Researcher: The Yippee domain-containing protein from Citrus has a tryptophan in a loop, and three residues of our starting 66-residue minibinder lean on it. Which replacements around it, and across the rest of the site, make a better binder? Here are the two chains.
Target: MAECSDFVNFDHTRQGIKFYMCCECKMHIALVGDNDMAHGDTWSINLETAVNLVKSIPEHYVASGRTKMAYMSCIYCRTPLGWQYVEVESPTNLIKEGRVILYLDKLMYWSGEQMEWCGENKRRNH
Starting binder: MRRPEEVTTLRELIETAEEILASEDPLEYANDLFEAVMRLLDSGKEIANRVSYYGFRALTEIVEGQ

Here is the predicted structure of the unmutated complex.
Amino acid sequence: MAECSDFVNFDHTRQGIKFYMCCECKMHIALVGDNDMAHGDTWSINLETAVNLVKSIPEHYVASGRTKMAYMSCIYCRTPLGWQYVEVESPTNLIKEGRVILYLDKLMYWSGEQMEWCGENKRRNH
Amino acid sequence: MRRPEEVTTLRELIETAEEILASEDPLEYANDLFEAVMRLLDSGKEIANRVSYYGFRALTEIVEGQ
């Protein structure tokens, strides 16, 4: 845990730990399961939990029926990183309250050994 | 500009988002664009994380642009 910080920090010294970070300020955003880095066409990721994000005010929510989303920004640098489902009319495993959609080209990835930009596959496929 | 139910491909979603961003009042169409995104996700006919990327990136630009 970071000293005297209100921010959540993952312990990168734990064996096997992998996580996403904000590409601008490296704030820790979400843990990564095994083999989550997508190849080819994966430009966003749907996650059950994330940390160190600030959701937009309700005036900026978008809605379709009773389903609503709020955009999410890094708590430190305020870079928009994605959106969170605030309400879902007909929940599924992938579309339910609390899940976040994050842009991979706005994230860095700690692999347990090195830091990589998650947008590298998108750039390489041009 | 396409209505949400007329957006049936990722290409059409991207084109519609560009039209909204170029319009006089993009915020007026934010919920329509979101509905189009949700319809495409529900259809299963396009790659979900690409629909989400292009759709939600555009929505952020619309909402932050006021």

Modeller: That tryptophan is Trp43 of the target, and the binder's Arg50, Tyr53 and Tyr54, all on helix 3, pack against it. Nearby, Tyr53 and Arg57 engage the target's Asp105. Further along, binder Phe34 and Phe56 sit on a greasier surface that includes the target's Val62, Met69 and Trp83. Everything I say here, structures and outcomes alike, is computed; no experiment has checked any of it.

Researcher: The starting design is the incumbent, then. The first candidate is M38V/V63Y. Met38, on helix 2, packs on the target's Tyr85 and Ile95; Val63, on helix 3, packs on His60 and Tyr71. Can you tell me whether the pair improves or worsens predicted binding to the target?

Modeller: It worsens it, by a large predicted margin, so the incumbent stays. The model settles on no reliable placement for Val38 or Tyr63, so there are no new contacts to read. Valine is smaller than methionine and tyrosine much bulkier than valine, so either swap could spoil the fit; the pair can't say which.

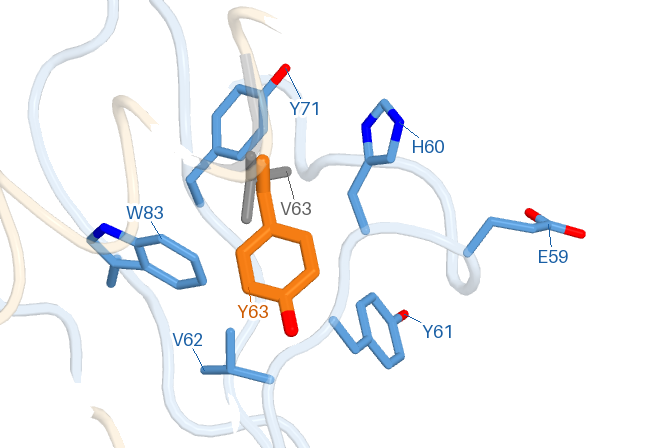
Old side chain in gray, new one in orange, target in blue: V63Y laid onto the earlier design's pose, near Glu59, His60, Tyr61, Val62, Tyr71 and Trp83. Dashes in these pictures mark polar contacts in a single prediction; the text follows the consensus of the predictions, so the two can differ.

Researcher: Next is E35I, on helix 2. Glu35 only grazes the target's Ser64. I hope you don't mind my asking, but does E35I reduce how well the binder is predicted to hold onto the target?

Modeller: Yes, the predicted hold is greatly reduced, and the incumbent stays. Ile35 has no dependable position in the model. So slight a contact doesn't explain so large a drop; trading a charged side chain for a greasy one may matter in some way the contacts don't show.

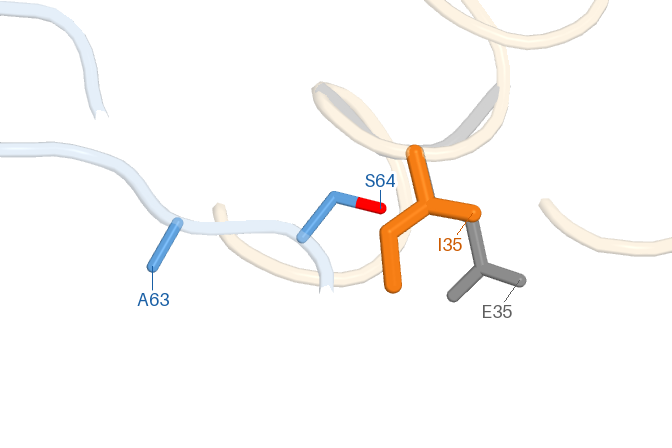
E35I laid onto the earlier design's pose, with the target's Ala63 and Ser64.

Researcher: N31P is also on helix 2. The side chain of Asn31 hydrogen-bonds to the backbone of the target's Ala63 and packs on that residue. Is the interaction with the target likely to be reinforced by N31P, as modelled?

Modeller: No, it's likely undermined, and badly, according to the prediction. The incumbent stays. Pro31 merely brushes Ala63, while the binder's Asn49 picks up a hydrogen bond to the backbone of the target's Met37. A plausible reason is that proline's side chain can't hydrogen-bond as asparagine's does.

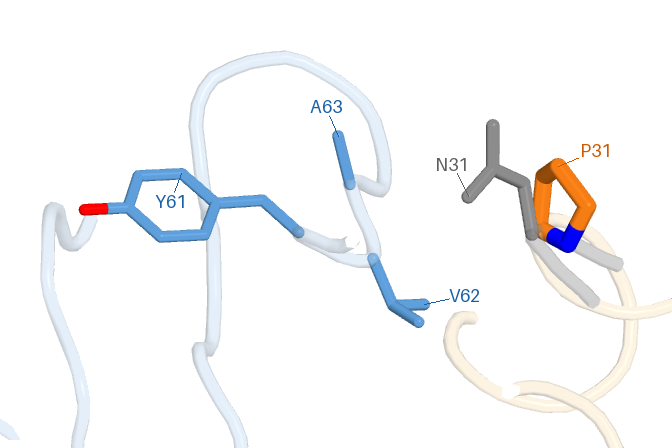
N31P beside the target's Tyr61, Val62 and Ala63.

Researcher: Now R50Y, on helix 3, where Arg50 packs on the target's Trp43. Quick sanity check on R50Y: predicted gain, loss, or wash?

Modeller: Loss, and a large one by the prediction; the incumbent is unchanged. Tyr50 still packs on Trp43 and adds Asp41, so the contact list alone doesn't account for it. One possibility is the missing positive charge, which would suit a spot close to an acidic residue.

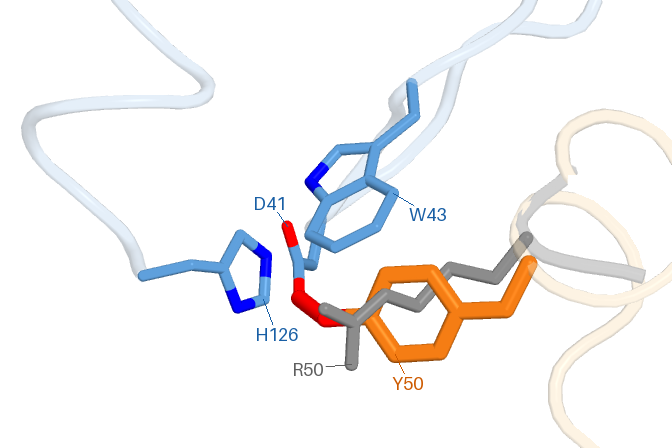
R50Y with the target's Asp41, Trp43 and His126.

Researcher: The next candidate is N49W/E64P, both on helix 3. Asn49 packs on the target's Thr42 and its backbone hydrogen-bonds to Ser44; Glu64 packs on Tyr71. Does the pair undermine what the incumbent is predicted to do well against the target?

Modeller: Yes, it undermines it severely in the prediction, and the incumbent stays. Neither Trp49 nor Pro64 is placed with any certainty. Tryptophan is far larger than asparagine, and proline fits poorly within a helix, so both are suspects and neither can be singled out.

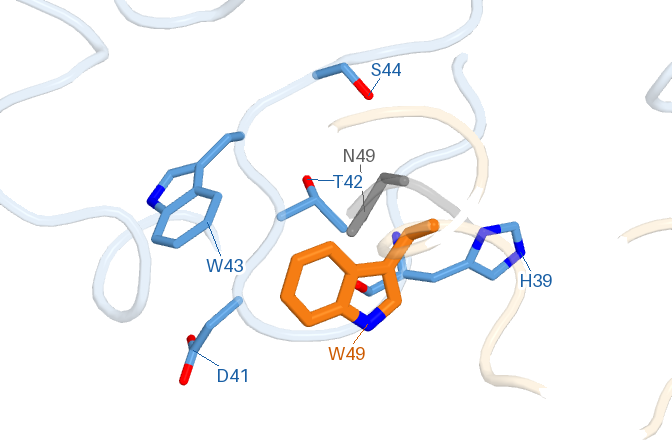
N49W around the target's His39, Asp41, Thr42, Trp43 and Ser44.

Researcher: I47N/V63I comes next. Ile47, in a loop, has no lasting contact with the target. Val63 packs on His60 and Tyr71. Can you tell me whether the two together improve or worsen predicted binding?

Modeller: They improve it, and the prediction makes this candidate the new incumbent. The contacts don't explain why: Asn47 just skims the target's Asp41, and Ile63 lies only lightly against His60 and Trp83. Asparagine may simply suit an exposed loop better than isoleucine, but the gain belongs to the pair.

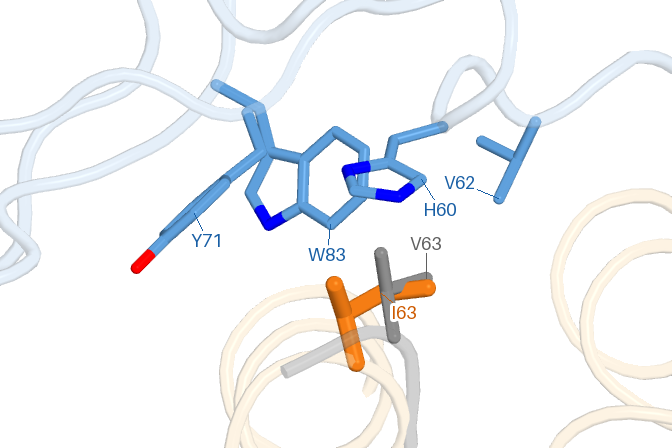
V63I near the target's His60, Val62, Tyr71 and Trp83.

Researcher: With both of those carried forward, consider Y53T/L59F. Tyr53 packs on the target's Trp43, Tyr103 and Asp105 and hydrogen-bonds to Asp105. Leu59 packs on Val62 and Trp83. I hope you don't mind my asking, but does this pair reduce the predicted hold on the target?

Modeller: Yes, the hold is predicted to drop a long way, and the incumbent stays. The model can't place Thr53 or Phe59 confidently. Threonine has no aromatic ring to set against Trp43 and Tyr103, which may be part of the trouble, though L59F could share the blame.

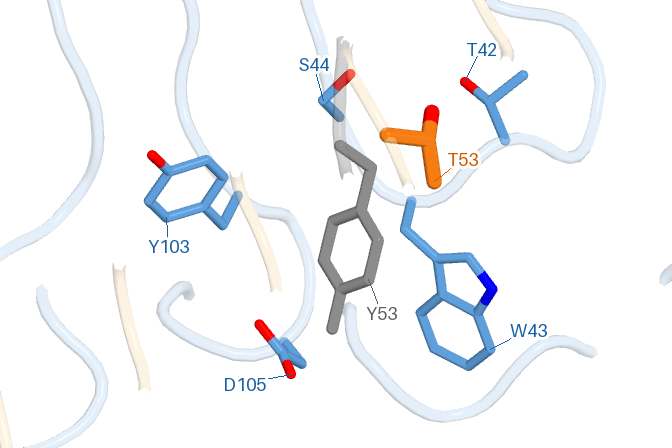
Y53T with the target's Thr42, Trp43, Ser44, Tyr103 and Asp105.

Researcher: T60E is on helix 3 too. Thr60 packs on the target's Pro80 and hydrogen-bonds to Trp83 and Tyr103. Is the interaction with the target likely to be reinforced by T60E, as modelled?

Modeller: Yes, it's likely reinforced in the prediction, and T60E joins the incumbent. Glu60 packs on Pro80, Trp83 and Tyr103 and keeps a hydrogen bond to Tyr103, though not the one to Trp83. Asn49 also now packs on the target's Ser44. The longer side chain probably covers more of the surface.

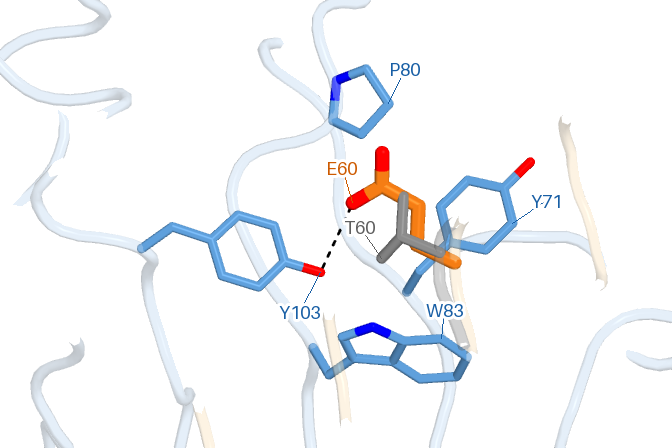
T60E among the target's Tyr71, Pro80, Trp83 and Tyr103.

Researcher: F34N takes us back to helix 2. Phe34 packs on the target's Val62, Ala63, Ser64, Thr67 and Met69. Quick sanity check on F34N: predicted gain, loss, or wash?

Modeller: Loss, and the predicted drop is large, so the incumbent holds its place. Asn34 has no trustworthy position. Asparagine is smaller and polar, and likely can't replace a phenylalanine that covers so much of this partly greasy patch.

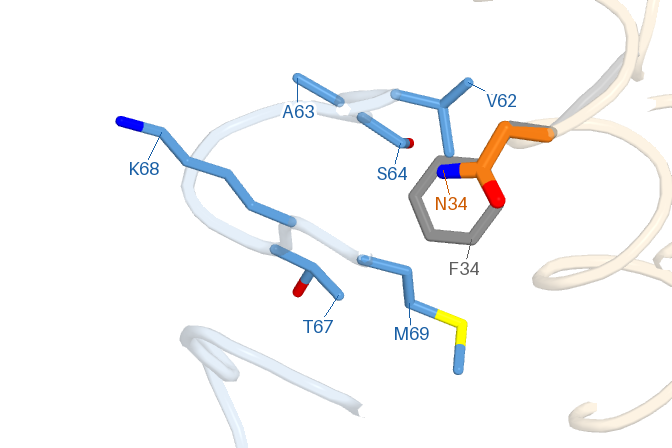
F34N laid onto the earlier design's pose, with the target's Val62, Ala63, Ser64, Thr67, Lys68 and Met69.

Researcher: Then E5S/E35G. Glu5 is in a loop with no stable target contact, and Glu35 still only grazes Ser64. Does the pair undermine what the incumbent is predicted to do well?

Modeller: No, it keeps pace; the prediction is about level, and the incumbent isn't replaced. Ser5 touches nothing steadily, Gly35 grazes Ser64 as before, and Leu59 loses its packing on the target's Val62. Since Glu35 can go here without harm, the trouble with E35I may lie in the isoleucine itself.

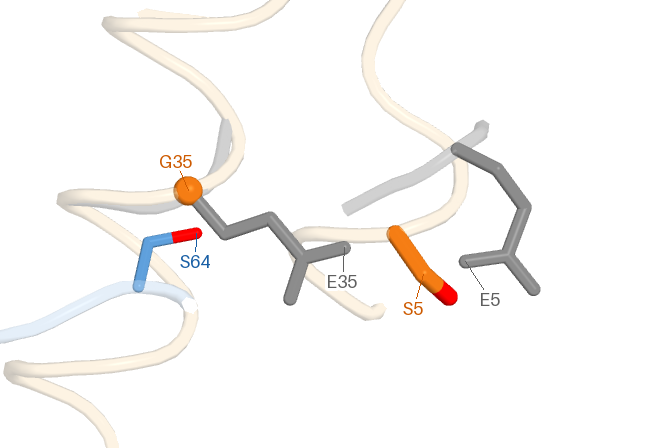
E35G and E5S, with the target's Ser64.

Researcher: R57Q/E60D is next. Arg57 packs on the target's Tyr103 and forms a salt bridge with Asp105, although Lys106, of like charge, is close. Glu60 packs on Pro80, Trp83 and Tyr103 and hydrogen-bonds to Tyr103. Can you tell me whether this pair improves or worsens predicted binding?

Modeller: It worsens it greatly in the prediction, so the incumbent stays. Neither new side chain has a reliable pose. Glutamine has no charge to pair with Asp105, and aspartate is shorter than glutamate; either could contribute, and this candidate can't separate them.

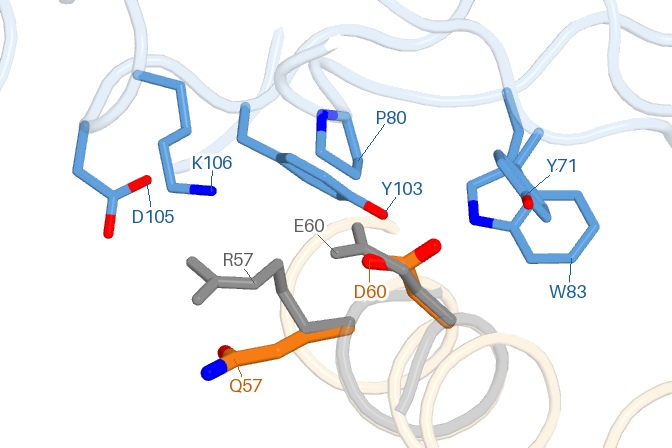
E60D and R57Q laid onto the earlier design's pose, near the target's Tyr71, Pro80, Trp83, Tyr103, Asp105 and Lys106.

Researcher: What about A30E/S52N? Ala30, on helix 2, lightly meets the target's Val62; Ser52, on helix 3, does the same with Ser44 and Ile101. I hope you don't mind my asking, but do these replacements reduce the predicted hold?

Modeller: Yes, the hold is predicted to be plainly weaker, and the incumbent remains. Glu30 makes only light contact with Tyr61 and Val62. Asn52 packs on Ile101, while Phe56 loses its own packing there; Ile63 gains packing on Trp83. Perhaps a polar side chain is a poor exchange for phenylalanine against Ile101, but A30E may matter too.

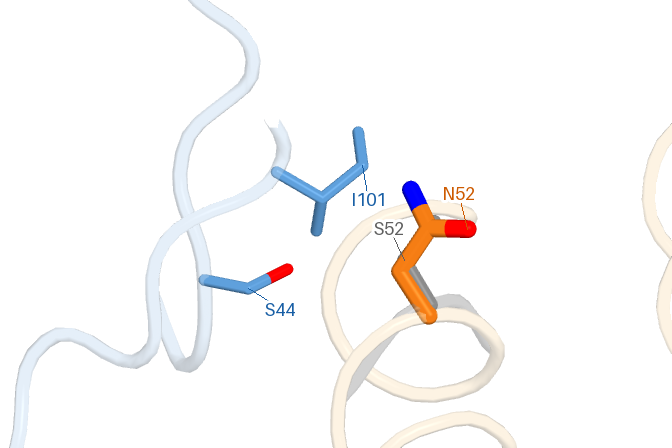
S52N beside the target's Ser44 and Ile101.

Researcher: L41Y/Y53W now. Leu41, on helix 2, sits lightly against the target's Tyr85 and Ile95. Tyr53 packs on Trp43, Tyr103 and Asp105 and hydrogen-bonds to Asp105. Is the interaction likely to be reinforced by this pair, as modelled?

Modeller: No, it's likely undermined; the prediction is plainly worse, and the incumbent stays. Yet Tyr41 packs on Ile95 and hydrogen-bonds to the target's Asn46, and Trp53 keeps all of Tyr53's contacts and adds Ser44. The contacts don't explain the loss. Both new side chains are larger, so crowding is possible.

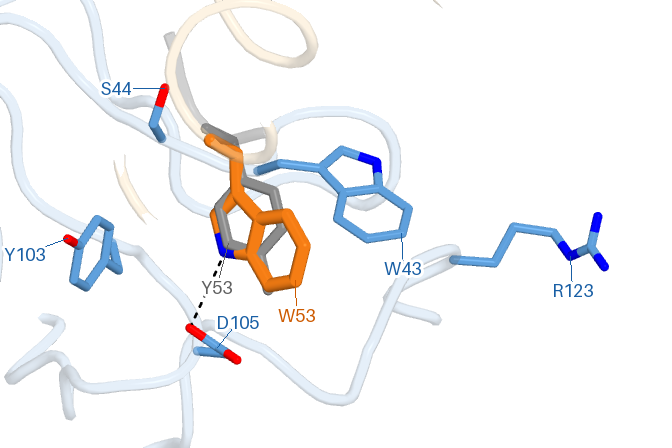
Y53W with the target's Trp43, Ser44, Tyr103, Asp105 and Arg123.

Researcher: The same Tyr53 changes again in Y53M/E64I. Glu64 packs on the target's Tyr71 and hydrogen-bonds to it. Quick sanity check on Y53M/E64I: predicted gain, loss, or wash?

Modeller: Loss, a large one by the prediction, and the incumbent is kept. Met53 retains only Trp43, while Ile64 packs on Tyr71 and Pro80. Elsewhere, Asn49 loses both its contacts with Ser44 and gains Asp41, and Arg50 comes off Trp43. Methionine has neither tyrosine's ring nor its hydroxyl, a likely weakness, though E64I isn't cleared.

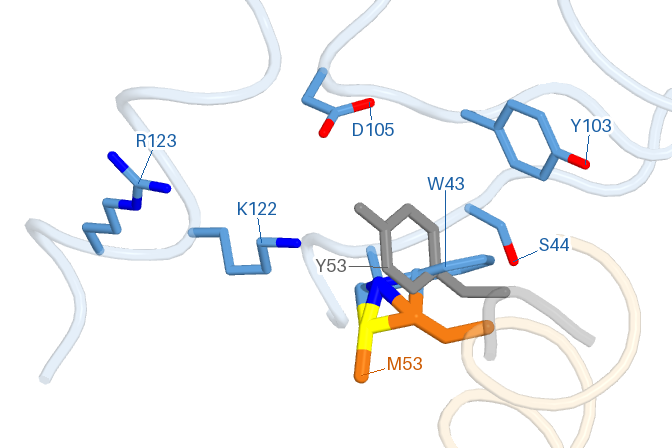
Y53M around the target's Trp43, Ser44, Tyr103, Asp105, Lys122 and Arg123.

Researcher: Let's take E60D alone. Glu60 packs on the target's Pro80, Trp83 and Tyr103 and hydrogen-bonds to Tyr103. Does E60D undermine what the incumbent is predicted to do well?

Modeller: Yes, it undermines it heavily in the prediction, and the incumbent stays. Asp60 can't be placed with confidence. The charge is the same and only the length differs, so the shorter side chain probably falls short of what Glu60 reaches.

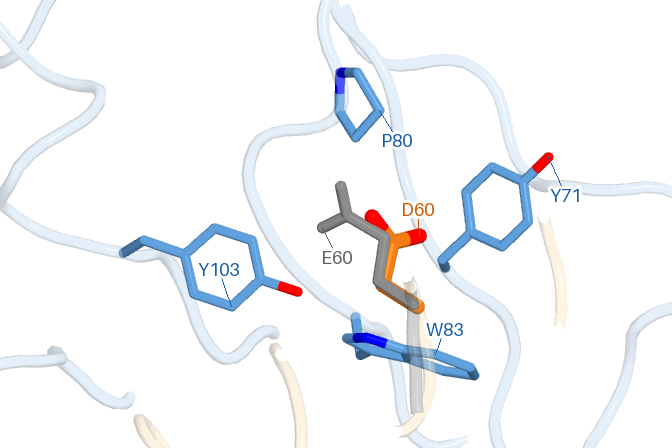
E60D laid onto the earlier design's pose, with the target's Tyr71, Pro80, Trp83 and Tyr103.

Researcher: And E64L, where Glu64 packs on the target's Tyr71 and hydrogen-bonds to it? Can you tell me whether E64L improves or worsens predicted binding?

Modeller: It improves it, and by that prediction E64L enters the incumbent. Leu64 packs on Tyr71 and Pro80, giving up the hydrogen bond. A greasy side chain probably suits this pair of neighbours better than a charged one.

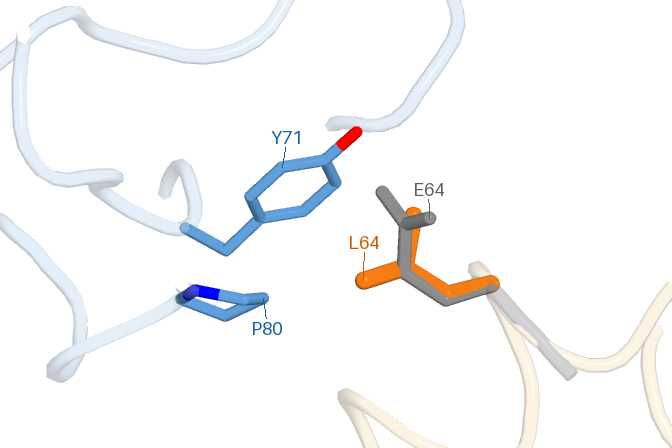
E64L against the target's Tyr71 and Pro80.

Researcher: Now F56V, on helix 3. Phe56 packs on the target's Met69, Trp83 and Ile101, and its backbone hydrogen-bonds to Trp83 and Tyr103. I hope you don't mind my asking, but does F56V reduce the predicted hold?

Modeller: Yes, the hold is predicted to be plainly reduced, and the incumbent stays. Val56 packs on Trp83 and Tyr103 and keeps only the backbone bond to Trp83. Phe34 gains Lys68 and Leu41 gains Ile95, without making up the difference. Valine is probably too small to cover Met69 and Ile101.

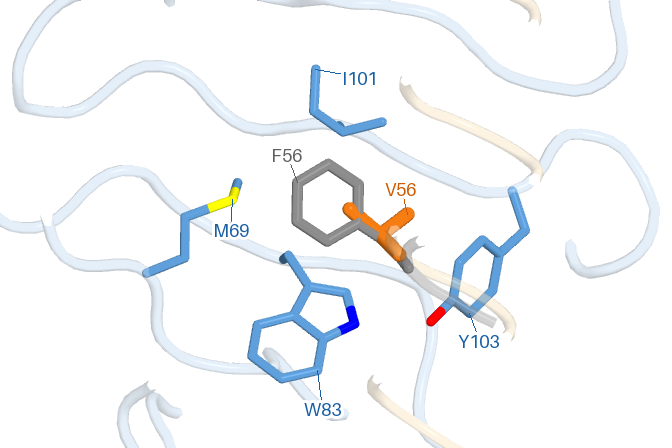
F56V among the target's Met69, Trp83, Ile101 and Tyr103.

Researcher: Where does that leave the incumbent?

Modeller: It is the best design overall, carrying I47N, V63I, T60E and E64L, and it's predicted to be far better than the start. In its modelled complex, Arg50 also forms a salt bridge with the target's Asp41, and Ile63 packs on His60 and Tyr71.
Final binder: MRRPEEVTTLRELIETAEEILASEDPLEYANDLFEAVMRLLDSGKENANRVSYYGFRALEEIILGQ

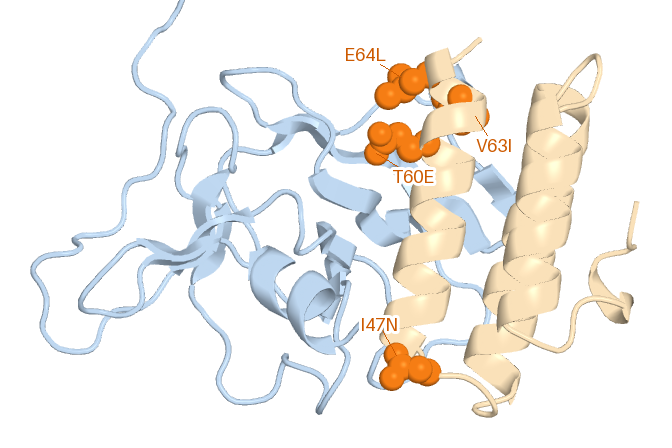
The whole final complex, target in pale blue and binder in pale orange, with the side chains that differ from the start as orange spheres.

Researcher: So what does this target want from a binder?

Modeller: The predictions favor large aromatics on its greasy patches: phenylalanine at binder position 34, over Val62 to Met69, and at 56, against Met69, Trp83 and Ile101. Each fared worse when replaced alone. Tyrosine at 53, facing Trp43, Tyr103 and Asp105, also looks favored over threonine, tryptophan and methionine, but those always came with a second replacement.

Polar positions are just as particular. The predictions favor arginine at 50, near Asp41 and Trp43, asparagine at 31 for the Ala63 backbone, and glutamate at 60, where threonine does less well and aspartate fails badly. Arginine at 57 makes sense opposite Asp105, but it was never tested alone.

At the Tyr71 edge, leucine at 64 is favored over glutamate. Isoleucine at 63 looks acceptable, though its gain came together with I47N. What to avoid, on these predictions, is proline at 31, isoleucine at 35, and small or polar stand-ins for the two phenylalanines. Extra contacts alone are no guarantee: L41Y/Y53W gains some and is still predicted to be worse.